# A nanobody against ribosomal protein S17

## The starting design

The starting design is a 124-residue nanobody modelled against 30S ribosomal protein S17 from the Patescibacteria group. All structures and binding outcomes here come from computation rather than measurement.

Target sequence: MKTYLATVVANKMPKTVVVERVIKKTHPIYKKVLLREHRLKVHTEEPLNIGDVVEIAQTRPLSKDKHFRVVSKVSLEKKV

Starting binder sequence: QVQLVESGGGLVQAGDSLTLSCAASGRTDSIYWMGWFRQHPGKEREFVASILMESGRTYYADSVKGRFTISRDDVKNMVYLQMNSLKPEDTAVYYCAALASYYYYGGVSAEGYWGQGTQVTVSS

Computed backbone of the complex, before any changes:
């Protein structure tokens, strides 16, 4: 299962957060690699806060705009 | 391993400005983002601001938008939090945080690091 890191930017909806991830795109004319921010709605079973970093994975469509789910929240607490 | 050292906290009056600094050392090439959290007495840590190290993209909590600015200096591995128009409600321990990421077949893993915290106290 392929996963990606993303940052939560909105959390007002039930079981759904908006996240933002940075992706690399090659400009079709200049052939330079560019960084682009991409927002998407992601399904979550756990509550998340703005600024949280999550692992997300593609899933079957849960709605028109929701094709990803949270796999895990990246912990900032020490693991001891 | 990543080590984080904060500085710049202190006691100020409402309306004042203050700049926090965070110096990162160690394996800084693996850092995905750096940011600031704060902890009010008796509450959990809350997000304040972050910056993605590859792109420079910044994020802010709604409570600080327009007043706080996060920035970085990649040459010195420094991240700054400029805090303007401070309110007593901003009183908290401020923590620098970093997230290092490691890509592997089929996924990504990440580890979080924290500084020791610096107190900011805003009196009315």
């Amino acid at each position: 299962m392929k996963t990606y890191l993303a940052t939560v930017v909105a959390n007002k909806m039930p079981k759904t957060v908006v996240v933002e991830r940075v992706i690399k795109k090659t400009h079709p004319i200049y052939k330079k690699v560019l960084l682009r921010e991409h927002r998407l709605k992601v399904h979550t079973e756990e509550p998340l806060n703005i600024g949280d970093v999550v692992e997300i994975a593609q899933t079957r469509p849960l709605s028109k705009d929701k094709h990803f789910r949270v796999v895990s929240k990246v912990s900032l607490e020490k693991k001891v | 391993q990543v080590q984080l050292v904060e500085s710049g906290g202190g006691l100020v009056q409402a309306g004042d400005s203050l700049t926090l600094s965070c110096a990162a050392s160690g394996r800084t090439d693996s850092i995905y983002w750096m940011g600031w959290f704060r902890q009010h007495p008796g509450k959990e840590r809350e997000f304040v601001a972050s910056i993605l190290m590859e792109s420079g993209r910044t994020y802010y909590a709604d409570s600080v938008k327009g007043r706080f600015t996060i920035s970085r200096d990649d040459v010195k591995n420094m991240v700054y939090l400029q805090m303007n128009s401070l309110k007593p409600e901003d009183t908290a321990v401020y923590y620098c945080a970093a997230l290092a990421s490691y890509y592997y077949y089929g996924g990504v893993s990440a580890e979080g690091y924290w500084g020791q915290g610096t107190q900011v106290t805003v009196s009315s």

Numbering runs sequentially along each chain, without an antibody scheme. The binder lies across the target's β-strands. In CDR2, Glu54 and Arg57 form salt bridges with target Lys24 and Glu20, respectively, and Tyr59 hydrogen-bonds to Glu20 while resting on Thr7 and Val9. CDR1 and CDR3 cover target Tyr4, Leu5, Val53 and Val74, and the binder's Trp33, Phe37, Leu99 and Trp114 gather around target Leu76.

Changes are always in the binder. Each mutant is built on, and compared with, the best design so far, called the reference.

## CDR2 and the target's Thr7 and Glu20

In the presence of phenylalanine in place of Tyr59, predicted binding appears enhanced. Without its hydroxyl, the ring gives up target Glu20 and Val9, keeps Thr7 and settles against Ile50 and Gly51, a surface that plausibly suits a nonpolar group. The binder shifts too: its Tyr32 gains hydrogen bonds to target Thr7, and its Ser55 now bonds to Glu20. This mutant becomes the reference.

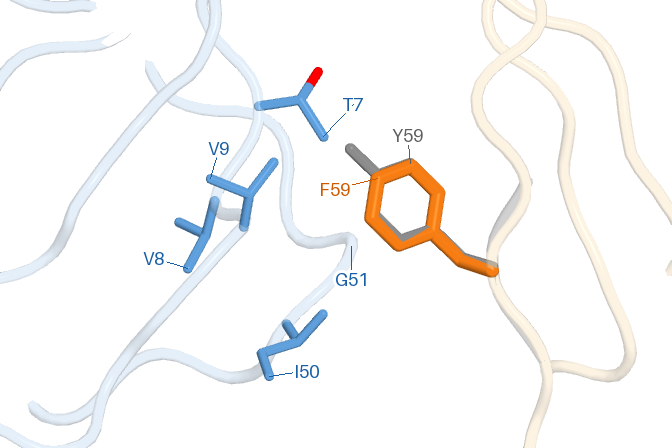
Phenylalanine (orange) in place of Tyr59 (gray, from the old binder laid onto the new pose), with target Thr7, Val9, Ile50 and Gly51 in blue. Throughout, dashed lines are the polar contacts of just the one model drawn; a bond that most other predictions lack is treated as absent in the text.

For the mutant with asparagine in place of Ser55, computed binding deteriorates. Locally the change looks useful, since the amide keeps the hydrogen bond to target Glu20, adds one to Glu37 and touches Val22. The cost may lie elsewhere: binder Tyr32 loses its bond to the Thr7 backbone, and binder Tyr103 lets go of target Tyr4 and Leu5. The reference stands.

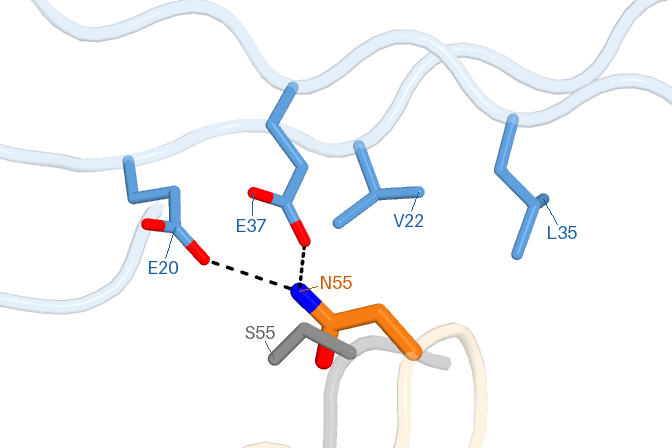
Asparagine in place of Ser55, with target Glu20, Val22, Leu35 and Glu37.

Isoleucine in place of Leu52, asparagine in place of Ser55 and valine in place of Ala110, introduced together, shift predicted binding favorably. Ile52 rests on target Thr7 as leucine did, Asn55 again bonds to both glutamates, and Val110 packs against target Leu5 and Val74, which alanine only grazed. This time binder Tyr103 keeps its hold. No single change can take the credit, but a change that fails alone can evidently belong to a better combination. All three carry forward.

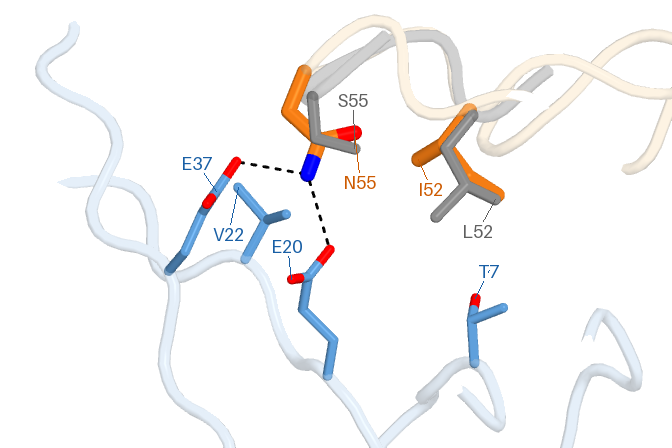
Asparagine in place of Ser55 and isoleucine in place of Leu52, with target Thr7, Glu20, Val22 and Glu37.

## CDR3 and the target's first strand

Aspartate in place of Val108 sends predicted affinity sharply down. Valine packs against target Thr3 and Tyr4 and hydrogen-bonds to Thr3 through its backbone. Aspartate keeps a backbone bond and adds a bond to the Leu5 backbone, but binder Tyr103 loses its own bond there, along with its packing on Tyr4. A carboxylate probably costs too much to bury here, and it may displace Tyr103. Valine stays.

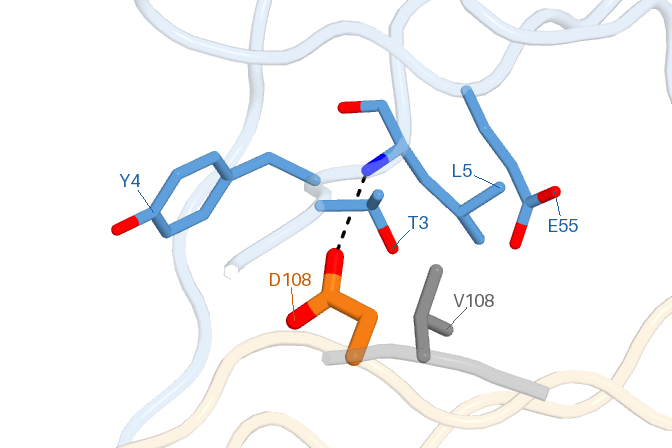
Aspartate in place of Val108, with target Thr3, Tyr4, Leu5 and Glu55.

The form with valine in place of Ala98, leucine in place of Ala100 and proline in place of Tyr105 is predicted to grip the target about as tightly as the reference. Before and after, position 98 only brushes target Leu76, position 105 only brushes Lys2, and position 100 has no lasting contact. These side chains seem too peripheral to matter much, and the changes are not kept.

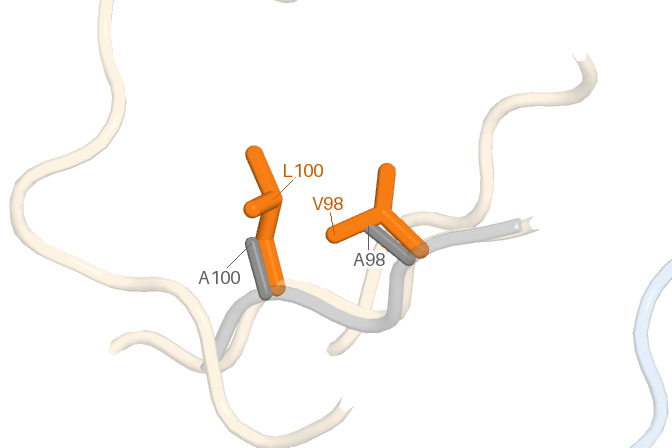
Valine in place of Ala98 and leucine in place of Ala100, with no target residue near enough to draw.

## CDR2 at the charged patch, and the CDR3 rim

With glutamine in place of Asn55, glutamine in place of Tyr105 and threonine in place of Gly106, affinity is expected to decrease. The longer amide at 55 keeps target Glu20 and Val22 but loses Glu37, while positions 105 and 106 still just skim the target's N-terminus. Binder Trp33 also comes off target Val53, and Arg57 packs on Val9 instead of Glu20. A poorer fit at 55 is a reasonable suspect, though it is not isolated. The reference is unchanged.

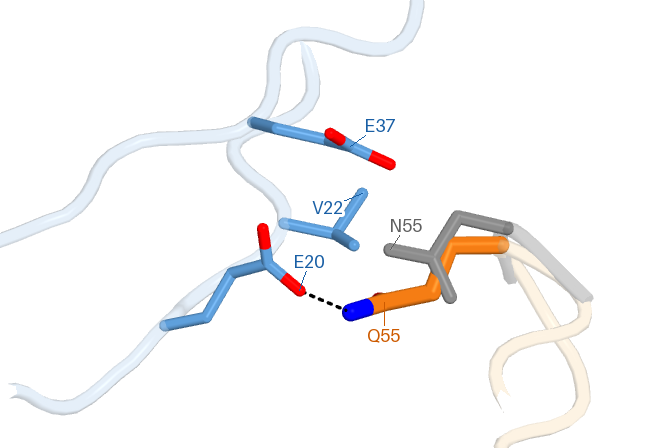
Glutamine in place of Asn55, with target Glu20, Val22 and Glu37.

In the presence of glycine in place of Arg57, lysine in place of Tyr103, serine in place of Gly107 and phenylalanine in place of Val110, predicted binding appears greatly diminished. The mutant finds no reliable placement, so we can reason only from what is removed: the arginine's salt bridge to target Glu20 and the tyrosine's hold on Tyr4 and Leu5. Either loss could matter, as could the added bulk at 110. The mutant is dropped.

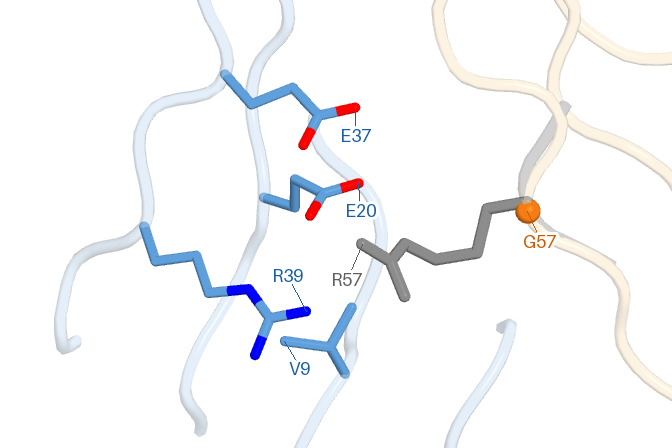
Glycine in place of Arg57, laid onto the earlier pose, with target Val9, Glu20, Glu37 and Arg39.

For the mutant with aspartate in place of Asn55, isoleucine in place of Arg57, tyrosine in place of Phe59 and isoleucine in place of Tyr105, computed binding deteriorates severely. Its position on the target is uncertain. It removes a positive charge and adds a negative one where the reference meets target Glu20 and Glu37, so repulsion is a likely contributor. It also restores the hydroxyl at 59. None of these changes is retained.

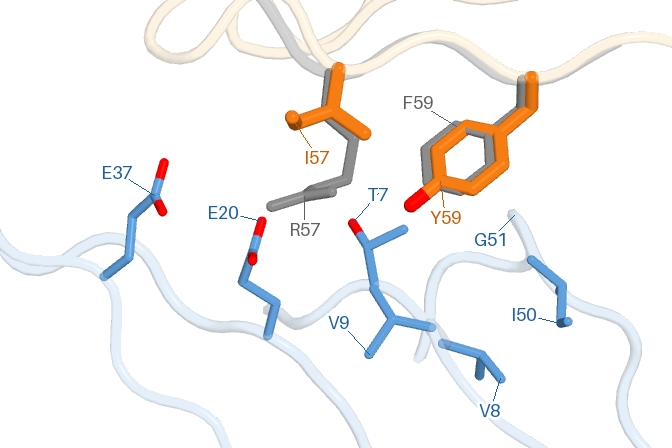
Tyrosine in place of Phe59 and isoleucine in place of Arg57, laid onto the earlier pose, with target Thr7, Val9, Glu20, Glu37 and Ile50.

Arginine in place of Met53, aspartate in place of Glu54, leucine in place of Ala100 and proline in place of Tyr105, brought into the reference together, move predicted binding in a favorable direction. In the reference, Glu54 only packs on target Val22, having lost its original salt bridge. The shorter aspartate keeps that packing and pairs with Lys24 again. Arg53 and Leu100 make no lasting contact, and Pro105 stays marginal. The salt bridge is the most visible explanation, though effects on loop shape cannot be excluded. All four changes enter the reference.

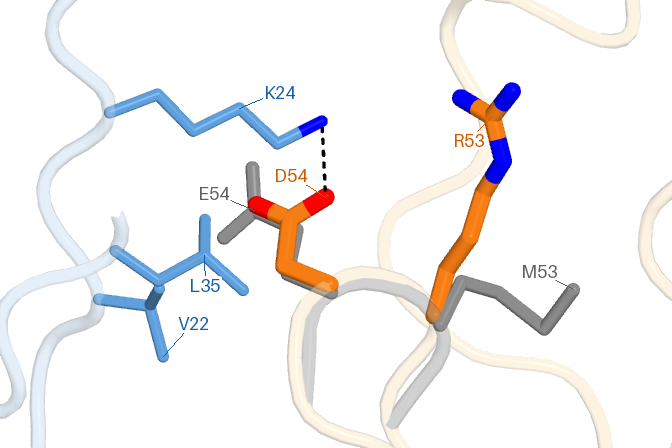
Aspartate in place of Glu54 and arginine in place of Met53, with target Val22, Lys24 and Leu35.

## The nonpolar face and its charged border

Threonine in place of Tyr32, asparagine in place of Phe59, and serine in place of both Val108 and Val110 bring predicted affinity far down. No dependable complex emerges. The original side chains together cover target Tyr4, Leu5, Val9, Ile50, Val53 and Val74, and small polar replacements probably cannot bury that surface. Their separate shares are unknown, and the reference stands.

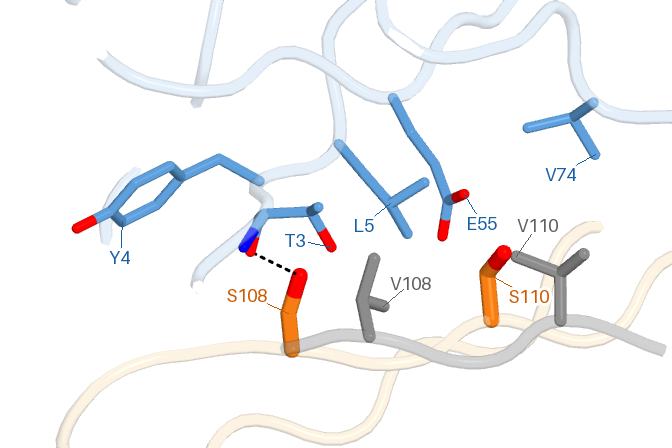
Serine in place of Val108 and Val110, with target Thr3, Tyr4, Leu5, Glu55 and Val74.

The form with tyrosine in place of Arg57 is predicted to grip much less tightly. In this reference, arginine forms salt bridges with both target Glu20 and Glu37, despite the nearby positive charge of target Arg39. Tyrosine hydrogen-bonds to the same glutamates but cannot offset their charge, and binder Asn55 loses its bonds to both. This single change suggests that neutral hydrogen bonding is a poor substitute for the charge here. Arginine stays.

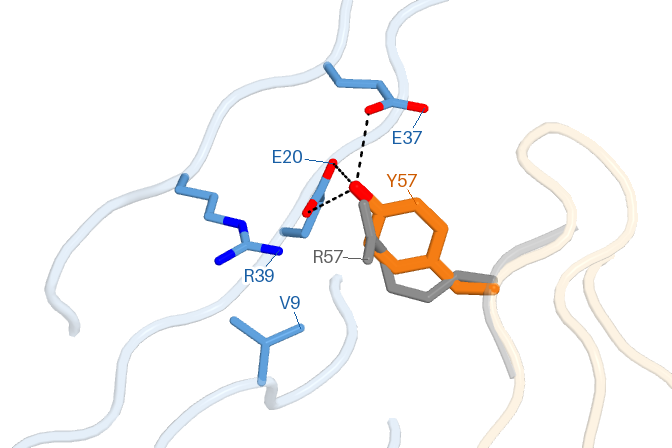
Tyrosine in place of Arg57, with target Val9, Glu20, Glu37 and Arg39.

With phenylalanine in place of Asp54, glycine in place of Asn55 and aspartate in place of Val108, affinity is expected to fall steeply. Phe54 spreads over target Val22, Leu35, Arg36 and Glu37 but forfeits the Lys24 salt bridge, and Gly55 has no side chain to bond with the glutamates. Asp108 finds a salt bridge with target Arg21, yet binder Tyr103 again loses Tyr4 and Leu5. The new contacts apparently do not repay the losses, and the mutant is set aside.

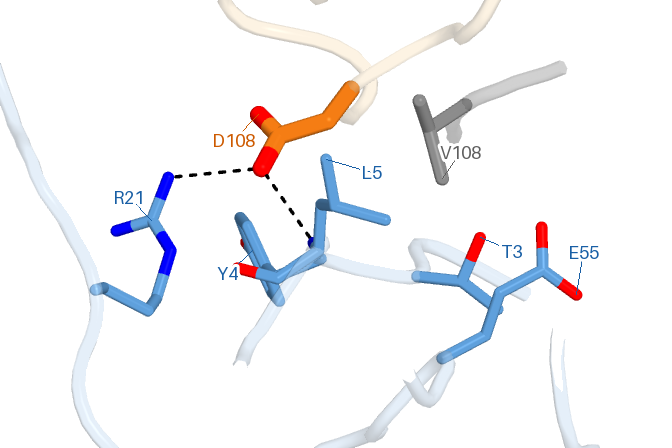
Aspartate in place of Val108, with target Thr3, Tyr4, Leu5, Arg21 and Glu55.

## CDR3 positions 110 and 102

In the presence of alanine in place of Val110, predicted binding appears essentially unaffected. Alanine keeps target Val74 and gives up Leu5, while binder Trp114 gains a hydrogen bond to the Leu76 backbone. Valine's extra bulk therefore seems dispensable in this background, which cautions against crediting it with the earlier three-change gain. The reference keeps valine.

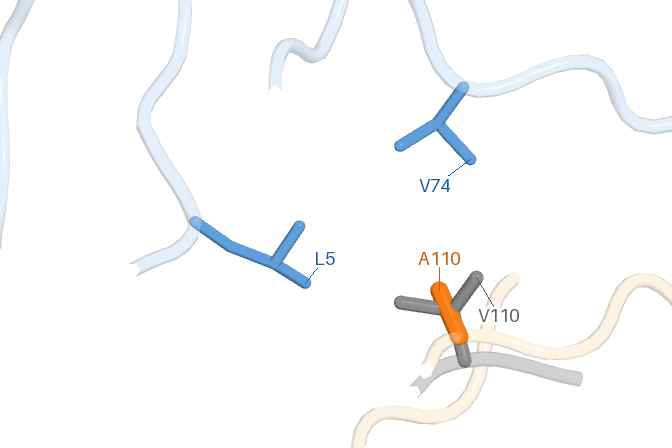
Alanine in place of Val110, with target Leu5 and Val74.

For the mutant with histidine in place of Val110, computed binding stays about level. The ring preserves the packing on target Leu5 and Val74 and adds a hydrogen bond to target Glu55. That bond brings no clear gain, perhaps because it only replaces bonds to water. Position 110 appears tolerant, and the reference remains as it is.

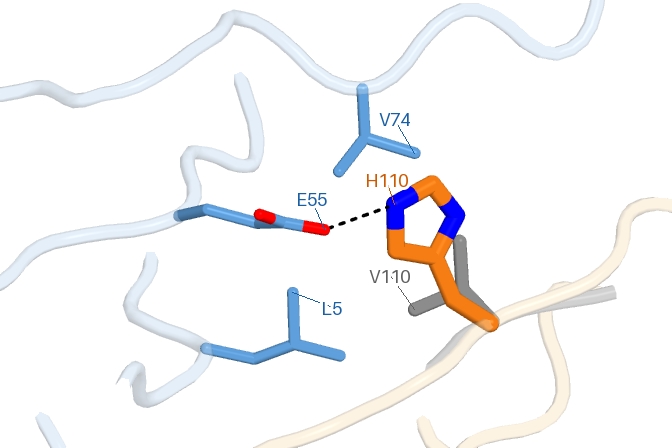
Histidine in place of Val110, with target Leu5, Glu55 and Val74.

Aspartate in place of Tyr102 leaves predicted binding roughly where it was. Neither side chain makes sustained contact with the target, which probably explains why so large a chemical difference passes unnoticed. The change is not adopted.

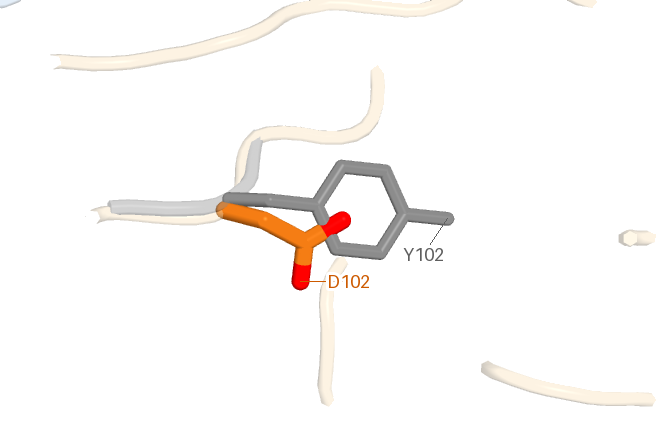
Aspartate in place of Tyr102, with no target residue near enough to draw.

## Contacts at the two ends of the interface

Phenylalanine in place of Asn55 lowers predicted affinity by a wide margin. The ring packs against target Val22, Leu35, Arg36 and Glu37 but cannot replace the amide's hydrogen bonds to Glu20 and Glu37. Binder Asp54 also loses its salt bridge with Lys24. Broader packing seems a poor trade when it leaves charged groups without partners. Asparagine stays.

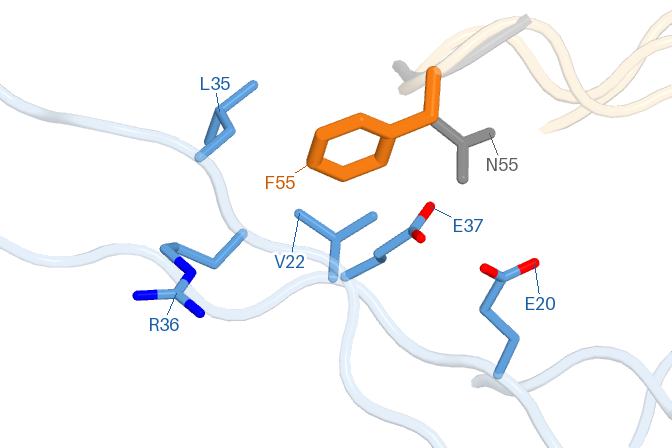
Phenylalanine in place of Asn55, with target Glu20, Val22, Leu35, Arg36 and Glu37.

The form with leucine in place of Tyr32, tyrosine in place of Gly106 and threonine in place of Val108 is predicted to hold the target far more weakly. It has no trustworthy pose, so contacts cannot identify the cause. Leucine cannot make the tyrosine's hydrogen bond to target Thr7, a ring at 106 may crowd the target's N-terminus, and threonine brings a hydroxyl to the packing at Tyr4 and Leu5. The mutant is not kept.

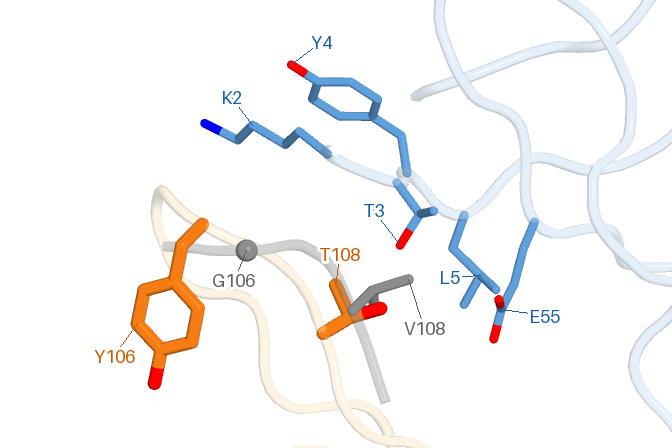
Threonine in place of Val108 and tyrosine in place of Gly106, laid onto the earlier pose, with target Lys2, Thr3, Tyr4, Leu5 and Glu55.

## What this target wants from a binder

The best design differs from the start by Ile52, Arg53, Asp54, Asn55, Phe59, Leu100, Pro105 and Val110. Its predicted binding is far better than that of the start, although the modelled interface is only moderately certain.

Final binder sequence: QVQLVESGGGLVQAGDSLTLSCAASGRTDSIYWMGWFRQHPGKEREFVASIIRDNGRTFYADSVKGRFTISRDDVKNMVYLQMNSLKPEDTAVYYCAALLSYYYPGGVSVEGYWGQGTQVTVSS

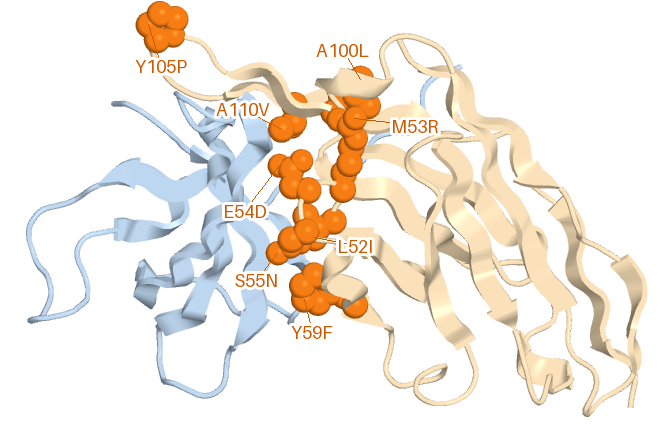
The final complex, with the target pale blue, the binder pale orange and the side chains that differ from the start as orange spheres.

At the charged patch, the predictions favor a positive side chain at binder position 57 for target Glu20 and Glu37, a compact hydrogen-bond donor at 55, and, less certainly, aspartate at 54 for Lys24. Asparagine at 55 depends on its context, having scored below serine when introduced alone.

On the nonpolar face, they favor phenylalanine at binder position 59 against target Ile50 and Gly51, and valine at 108 against Tyr4 and Leu5. The binder's Tyr32 and Tyr103 each combine packing with a hydrogen bond and look worth preserving, though neither is changed alone. Its Trp33, Phe37, Leu99 and Trp114 cover target Leu76 but remain untested. Position 110 accepts alanine, valine or histidine, and positions 98, 100, 102 and 105 appear permissive.

The predictions argue against aromatic rings at 55 and 57, aspartate at 108, and changes that gain a local contact while dislodging Tyr103 or the CDR2 salt bridges.